Scientist: The target comes from WD repeat-containing and planar cell polarity effector protein fritz homolog, of Euteleosteomorpha: ALSGGQLGPGELLQQRLRCGQVDQALGILGAMEWSTMGTECYRALTSVTDYLLRLELDQTREAQLEAALGVFYVPPRPLSDSVVLEYRGPISKYARRFFHHLLRHQRFEKAFLLAVDIGARDLFMV

The starting design is a 66-residue minibinder: QDELEELLEDFKELKSSSSQPFFNEFLDDIIEFVKEQIKKGDYSEEFVKQLVKFYNFYEEFIEKNQ

In silico complex, binder last:
Amino acid sequence: ALSGGQLGPGELLQQRLRCGQVDQALGILGAMEWSTMGTECYRALTSVTDYLLRLELDQTREAQLEAALGVFYVPPRPLSDSVVLEYRGPISKYARRFFHHLLRHQRFEKAFLLAVDIGARDLFMV
Amino acid sequence: QDELEELLEDFKELKSSSSQPFFNEFLDDIIEFVKEQIKKGDYSEEFVKQLVKFYNFYEEFIEKNQ
């Protein structure tokens, strides 16, 4: 049956989020390939970050948000220039929401490190 | 209150010395945050100390990237 067939990683990730299984969703996100599935990676990243940003920030969710955004800002393998140029604008909106949450929770060192990660990518592009 | 207003001016001066557009957007966010805290009066000595530390990290980073 179609529901028992081959779910794509993006669909599986959304299923994990609906069940509140954030760490499993992050695992899927980290395994996805931006070079072939850029749009799906973007949707996955924004789904995870949006889910977490709607919740009150705590130590666990802070780490999870760092992991999610790290897929784009500190990737284990370099992202192509075209992927960075296409998605950095839209993704920065989520990174700025996280930044505001960090400020409100007086997590200034983490907020600084986030800004450095974003700024480093901007400095390379400017 | 005077300390936080001083920090606000420090962040504004830091923004004026920076040439990086996206980096300046985060400084704008910081400036608005500090203005909100001044208006609410919701801060402690520890908050101010942590914010000074944040300013120093940010200033150092900008100097290294000028």

Where do they meet?

Colleague: On a mostly helical target surface, where hydrophobic Phe99, Leu103, Phe108, Phe112, Ala115, Val116 and Ile118 lie beside Arg96. The binder's second helix presents Glu25, Phe26, Asp29 and Phe33, and its third presents Phe47, Leu51, Phe54, Phe57 and Phe61, among others. Every residue we number above 66 is the target's. All structures and effects here are computed predictions, unverified by experiment.

Scientist: Does Leu51His weaken or strengthen the association?

Colleague: It greatly weakens it in the prediction. Leu51 rests against target Phe108, and the variant has no reliable placement. A polar ring probably suits that greasy contact poorly.

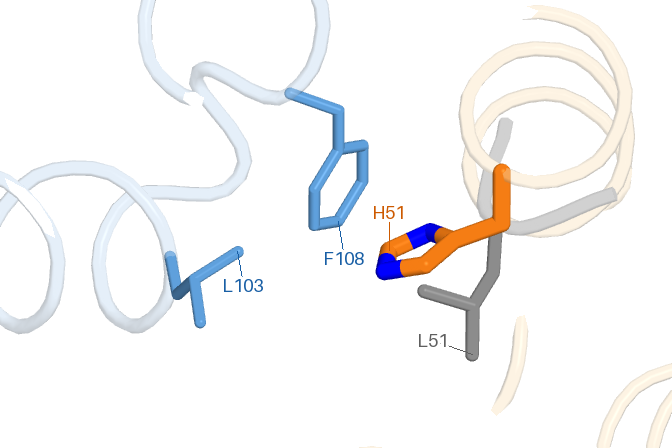
Leu51His beside target Leu103 and Phe108, with the old side chain gray, the new one orange and target residues blue. Each close-up shows one of several predicted models, with close polar atoms joined by dashes; the discussion ignores those that don't recur across predictions.

Scientist: Is Glu25Pro+Phe57Val+Phe61Met predicted to bind more strongly?

Colleague: No, more weakly. The salt bridge from Glu25 to target Arg96 gives way to a backbone hydrogen bond, and binder Phe54 loses Leu103. Val57 and Met61 keep their partners. Proline may also strain the helix, but the effects aren't separable.

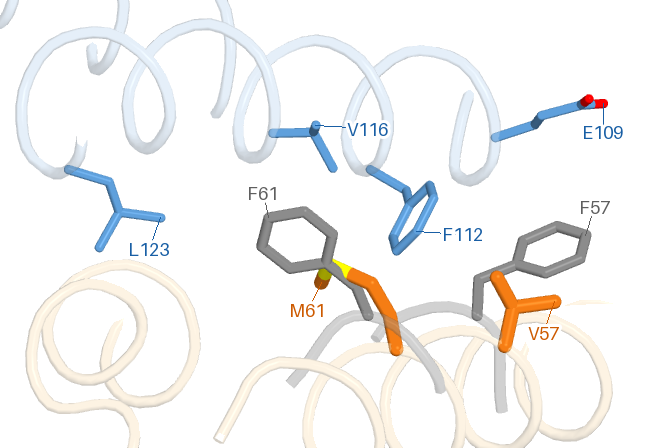
Phe61Met and Phe57Val with target Glu109, Phe112, Val116 and Leu123.

Scientist: Is binding preserved in Phe26Ala+Phe47Met+Phe61Asn?

Colleague: No, predicted binding is reduced, and the pose is uncertain. Three rings disappear together: from around target Phe99, from Gln106 and Phe108, and from Phe112 and Val116. That plausibly removes too much hydrophobic surface.

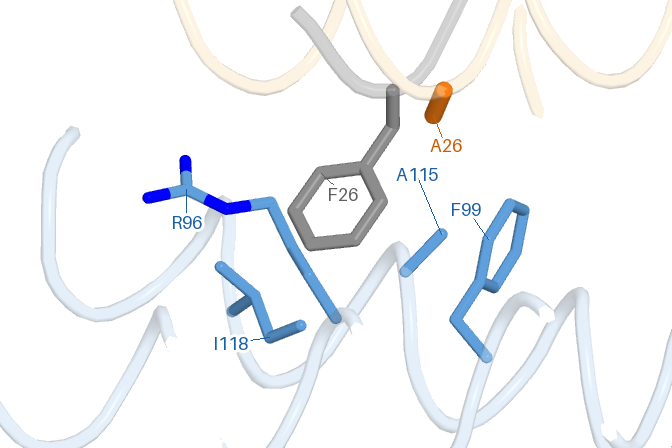
Phe26Ala with target Arg96, Phe99, Ala115 and Ile118.

Scientist: How does Phe57Leu look for binding?

Colleague: Promising: predicted binding improves, making this the incumbent, the design that receives subsequent swaps. Leucine touches target Phe112 as phenylalanine did, and binder Phe22 gains Leu123. A ring seems unnecessary at 57.

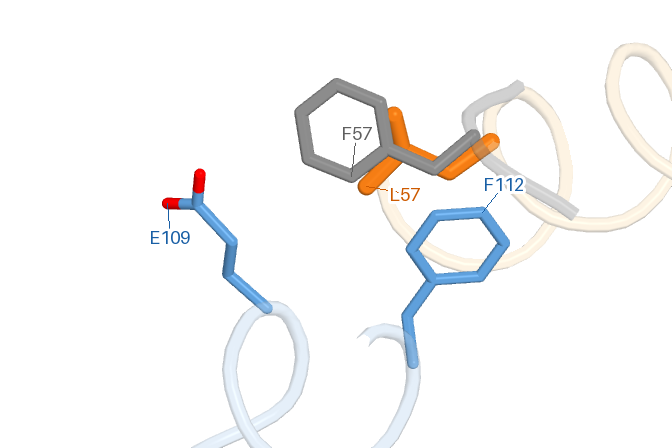
Phe57Leu with target Glu109 and Phe112.

Scientist: Does Asp29His+Phe47His+Gln50Trp weaken or strengthen the association?

Colleague: It's predicted to weaken it sharply, with no dependable pose. Asp29 supplied the negative charge pairing with target Arg96, while Phe47 and Gln50 lay against Phe108. Lost charge, lost hydrophobicity and tryptophan's bulk could each contribute.

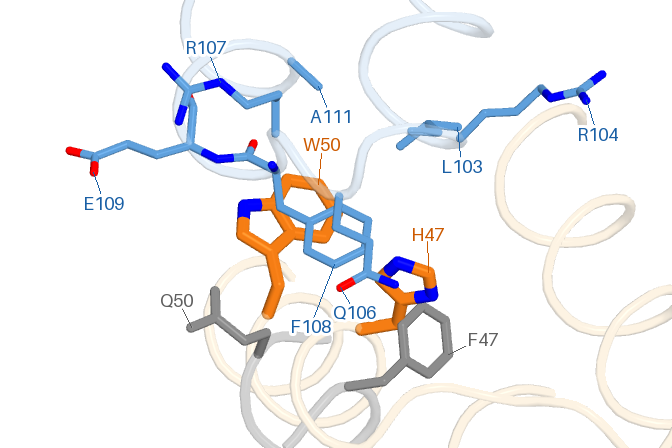
Gln50Trp and Phe47His, laid onto the earlier pose, near target Gln106, Arg107 and Phe108.

Scientist: Is Glu25Trp+Phe26Ile+Phe33Ala predicted to bind more strongly?

Colleague: No, far more weakly. The binder shifts, and Trp25 spreads over target Arg96, Phe99 and Ile118, where glutamate only grazed Arg96. But Ile26 loses Arg96 and Ile118, and Ala33 lets go of Leu103 and Phe108. The added ring apparently can't replace the two removed.

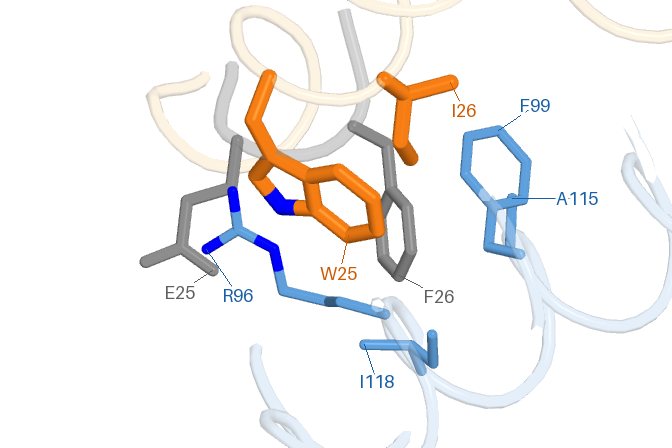
Phe26Ile and Glu25Trp with target Arg96, Phe99, Ala115 and Ile118.

Scientist: Is binding preserved in Phe22Gln+Glu36Thr+Phe54Trp?

Colleague: No, computed binding falls steeply, and no clear arrangement emerges. Phe22 lay on target Gly119, Asp122 and Leu123, Glu36 brushed His100, and Phe54 sat among Leu103, Phe108 and Phe112. Tryptophan may crowd that space, though it isn't tested alone.

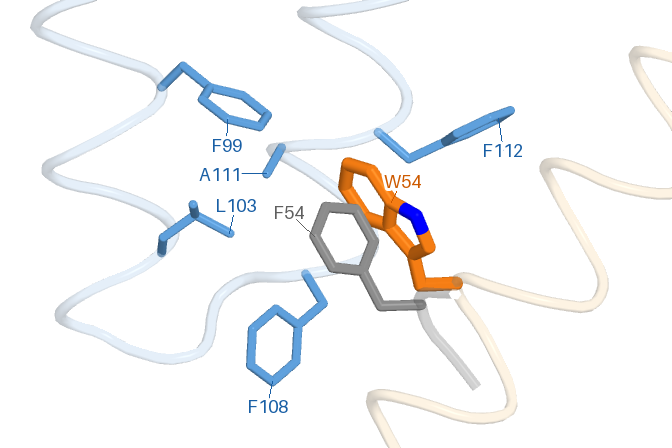
Phe54Trp with target Phe99, Leu103, Phe108 and Phe112.

Scientist: How does Phe47Tyr+Leu51Met look?

Colleague: Poor; modelled binding deteriorates. Both positions still meet target Phe108, and 47 keeps Gln106. Elsewhere, binder Phe33 gains Arg104 while Phe22 loses Gly119 and Leu123. The local contacts don't explain the decline.

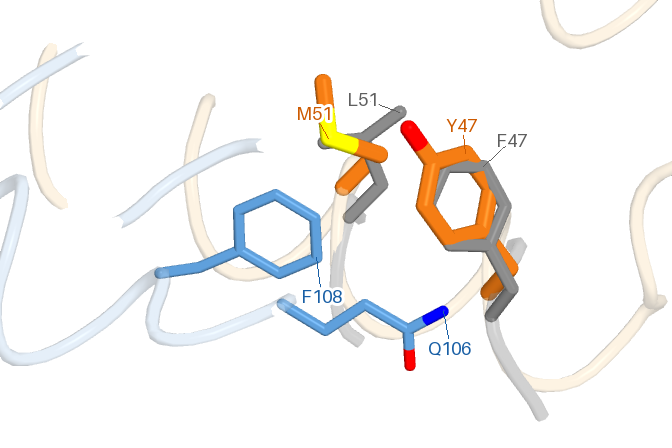
Phe47Tyr+Leu51Met with target Gln106 and Phe108.

Scientist: Does Glu25Gln weaken or strengthen the association?

Colleague: Neither, by prediction, so the incumbent stays. Its Glu25 hardly reaches target Arg96, and glutamine rests against that residue. The charge seems dispensable here.

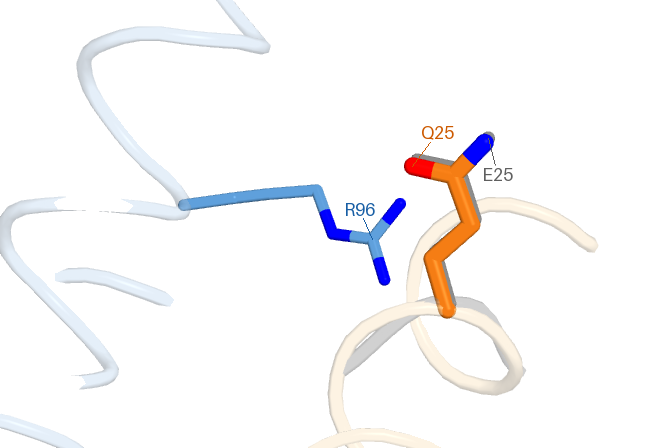
Glu25Gln with target Arg96.

Scientist: Is Phe47Tyr+Leu51Thr predicted to bind more strongly?

Colleague: No, much more weakly. Both original residues touched target Phe108, and the variant can't be placed reliably. Tyr47 fared less badly alongside Met51, which suggests that small, polar threonine is a poor partner for that ring.

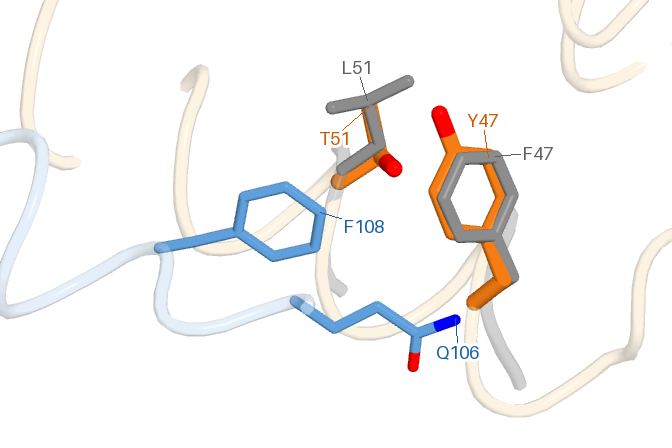
Phe47Tyr+Leu51Thr with target Gln106 and Phe108.

Scientist: Is binding preserved in Phe61Ser?

Colleague: No, it's predicted to drop. Phenylalanine spans target Phe112 and Val116, whereas serine reaches only Phe112, probably being too short to cover both. Binder Phe22 also trades Leu123 for Ile118.

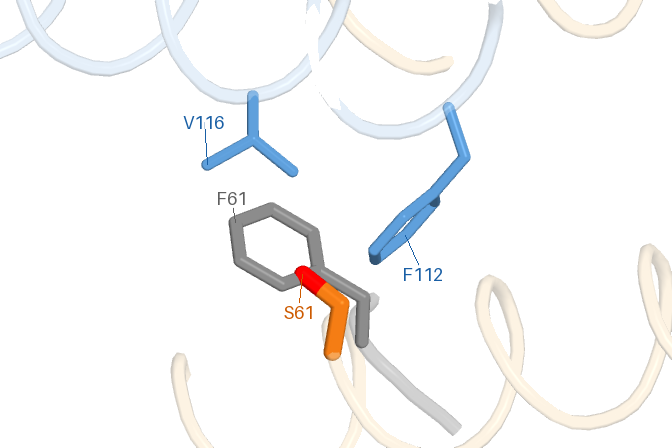
Phe61Ser with target Phe112 and Val116.

Scientist: How does Phe33Tyr+Phe61Tyr look?

Colleague: Promising: computed binding improves, and this becomes the incumbent. Tyr33 keeps target Leu103 and Phe108 and adds a hydrogen bond to the Leu103 backbone. Tyr61 retains Phe112 and Val116, while binder Phe22 loses Leu123. The new bond is a plausible cause, but either swap could be responsible.

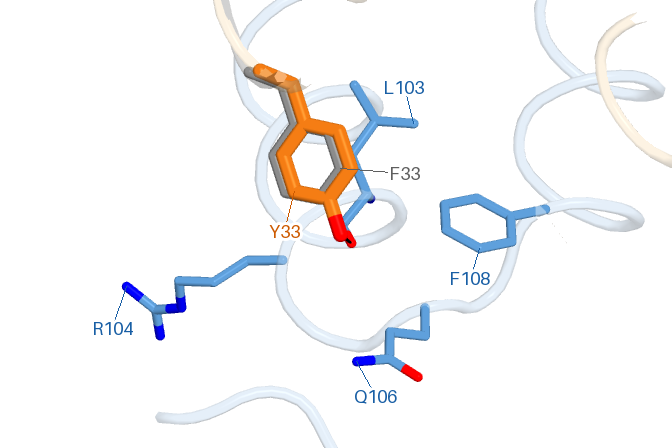
Phe33Tyr with target Leu103, Arg104, Gln106 and Phe108.

Scientist: Does Phe26Ala alone weaken or strengthen the association?

Colleague: It weakens the modelled association. The ring reaches target Arg96, Phe99, Ala115 and Ile118, while alanine keeps only Phe99, presumably leaving a gap. Binder Phe22 loses Asp122 too.

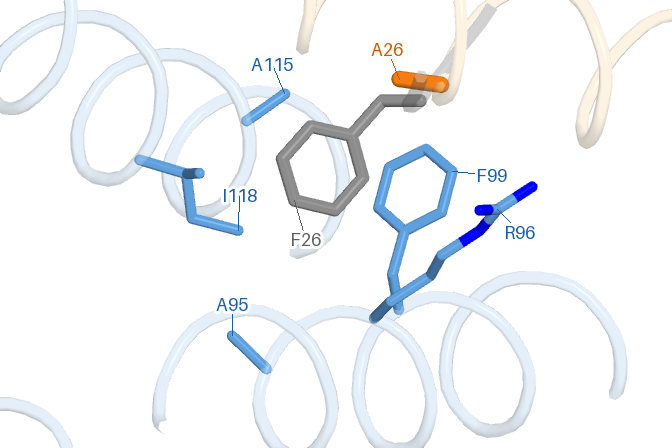
Phe26Ala with target Ala95, Arg96, Phe99, Ala115 and Ile118.

Scientist: Is Phe22Ile predicted to bind more strongly?

Colleague: No, it appears comparable and isn't kept. Isoleucine holds target Ile118 and Asp122 but gives up Ser92, a contact that seems to matter little.

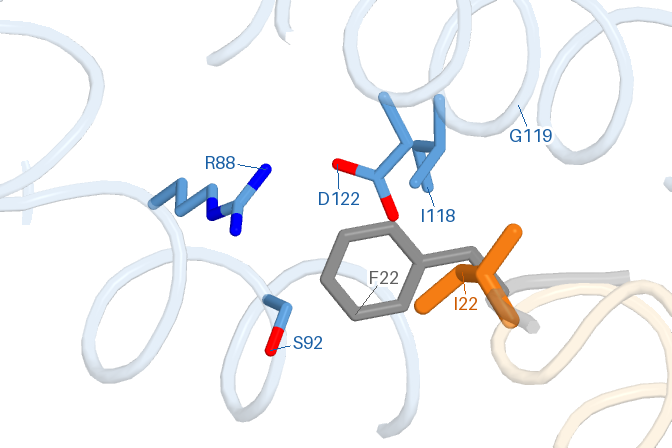
Phe22Ile with target Ser92, Ile118 and Asp122.

Scientist: Is binding preserved in Leu51Met+Tyr61Gln?

Colleague: No, it's expected to decline. Position 51 still meets target Phe108, and 61 still meets Phe112 and Val116. Binder Tyr58 loses Phe112, though Asn65 gains Leu123. The flexible replacements may fit less snugly against the same partners.

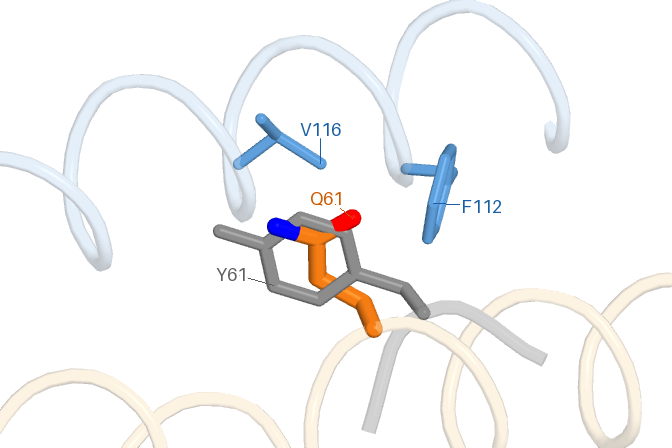
Tyr61Gln with target Phe112 and Val116.

Scientist: How does Phe54Val look?

Colleague: Very poor; predicted binding deteriorates badly. Phe54 bridges target Leu103, Phe108, Ala111 and Phe112, and valine retains only Phe108. In this pose, that likely hollows out the middle of the interface.

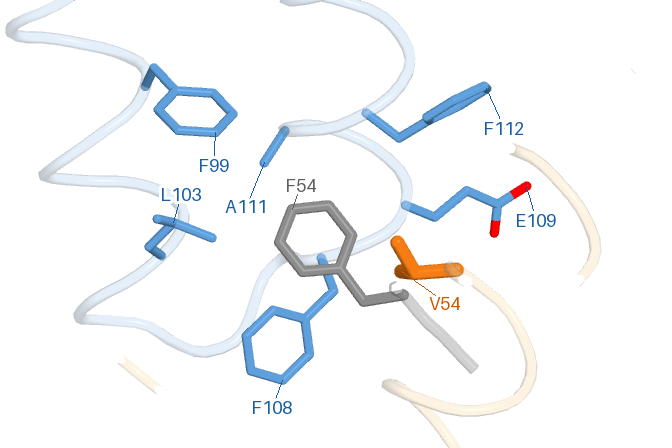
Phe54Val with target Leu103, Phe108, Ala111 and Phe112.

Scientist: Does Phe22Ile+Ile30Val+Phe54Val weaken or strengthen the association?

Colleague: It strengthens it in the prediction, and becomes the incumbent. The binder settles differently. Position 22 moves from target Ser92, Ile118 and Asp122 to Phe99 and Ala115, position 30 moves from Phe99 to Phe108, and Val54 touches Phe108 and Glu109. Binder Phe26 leaves Arg96, Ala115 and Ile118 for Leu103 and Phe108, while binder Phe23 gains Phe112.

Those two rings seem to take over the surface Phe54 covered, which would explain why valine is now tolerated. Alone, Phe22Ile was neutral and Phe54Val very harmful, and Ile30Val has no separate test, so the gain belongs to the combination.

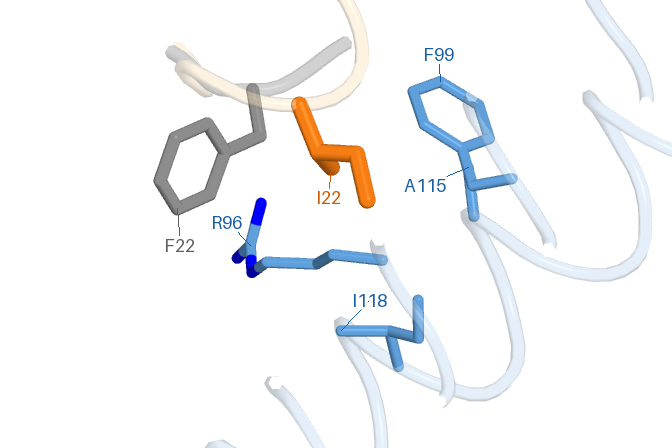
Phe22Ile, with the old binder laid onto the new pose, near target Phe99, Ala115 and Ile118.

Scientist: Is Gln20Asn predicted to bind more strongly?

Colleague: No, more weakly. This loop position had no lasting contact, and asparagine hydrogen-bonds to the backbone of target Gly119. The binder moves, restoring Asp29's salt bridge to Arg96 and Phe26's contacts with Ala115 and Ile118. However, Ile22 loses Phe99 and Ala115, and Phe23 loses Phe112. That lost packing apparently outweighs the gains.

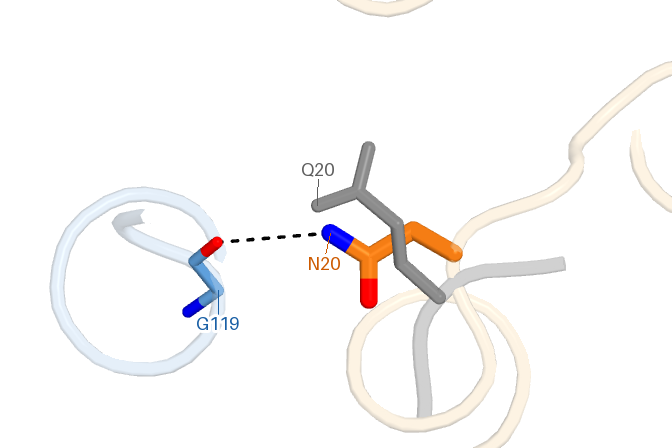
Gln20Asn, with the old binder laid onto the new pose, beside target Gly119.

Scientist: Is binding preserved in Phe47Leu+Tyr58Phe?

Colleague: No, modelled binding is reduced. Leu47 reaches target Gln106 and Phe108 where Phe47 had no stable partner, and position 58 extends from Phe112 to Phe99 and Ala115 as well. But the pose changes, again pulling binder Ile22 off Phe99 and Ala115, and Phe23 off Phe112, which may be the cost.

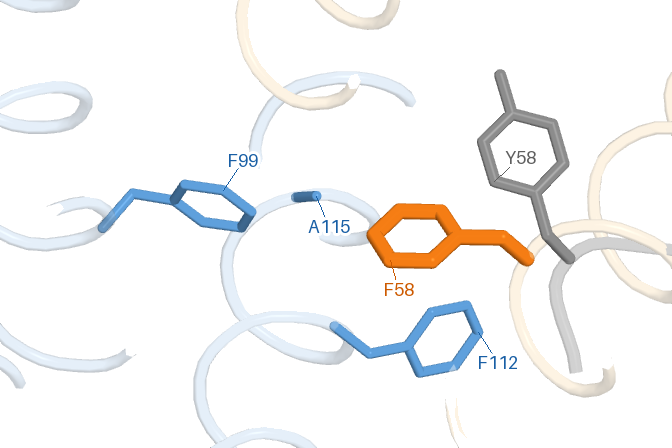
Tyr58Phe, with the old binder laid onto the new pose, near target Phe99, Phe112 and Ala115.

Scientist: Which design comes out best overall?

Colleague: The one carrying Phe22Ile+Ile30Val+Phe33Tyr+Phe54Val+Phe57Leu+Phe61Tyr. It's predicted to bind far better than the start, with a confidently modelled interface: QDELEELLEDFKELKSSSSQPIFNEFLDDVIEYVKEQIKKGDYSEEFVKQLVKVYNLYEEYIEKNQ

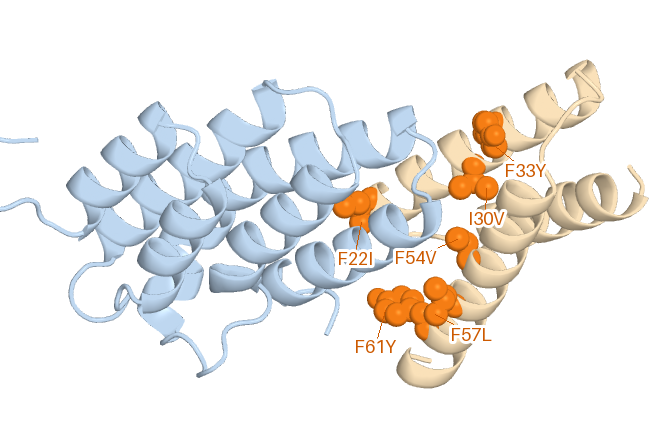
The final complex, with the target pale blue, the binder pale orange and side chains that differ from the start as orange spheres.

Scientist: So what does this target want from a binder?

Colleague: The predictions favor hydrophobic coverage of target Phe99, Leu103, Phe108 and Phe112, with an aromatic ring in the middle. Binder Phe54 supplies it in the original pose. In the final one Phe26 does, flanked by Ile22 and Phe23, with compact valines at 30 and 54.

Around that center, they favor leucine at 51 against target Phe108, leucine at 57 against Phe112, and rings at 33 and 61, with the tyrosine pair preferred. At the polar edge, binder Gln50 hydrogen-bonds to the target backbone and Lys53 pairs with Glu109, though neither is tested alone.

They argue against polar residues at 51, a small one at 61, and shrinking a central ring unless another takes its place. They also disfavor new peripheral contacts that come at the expense of the packing by Ile22 and Phe23.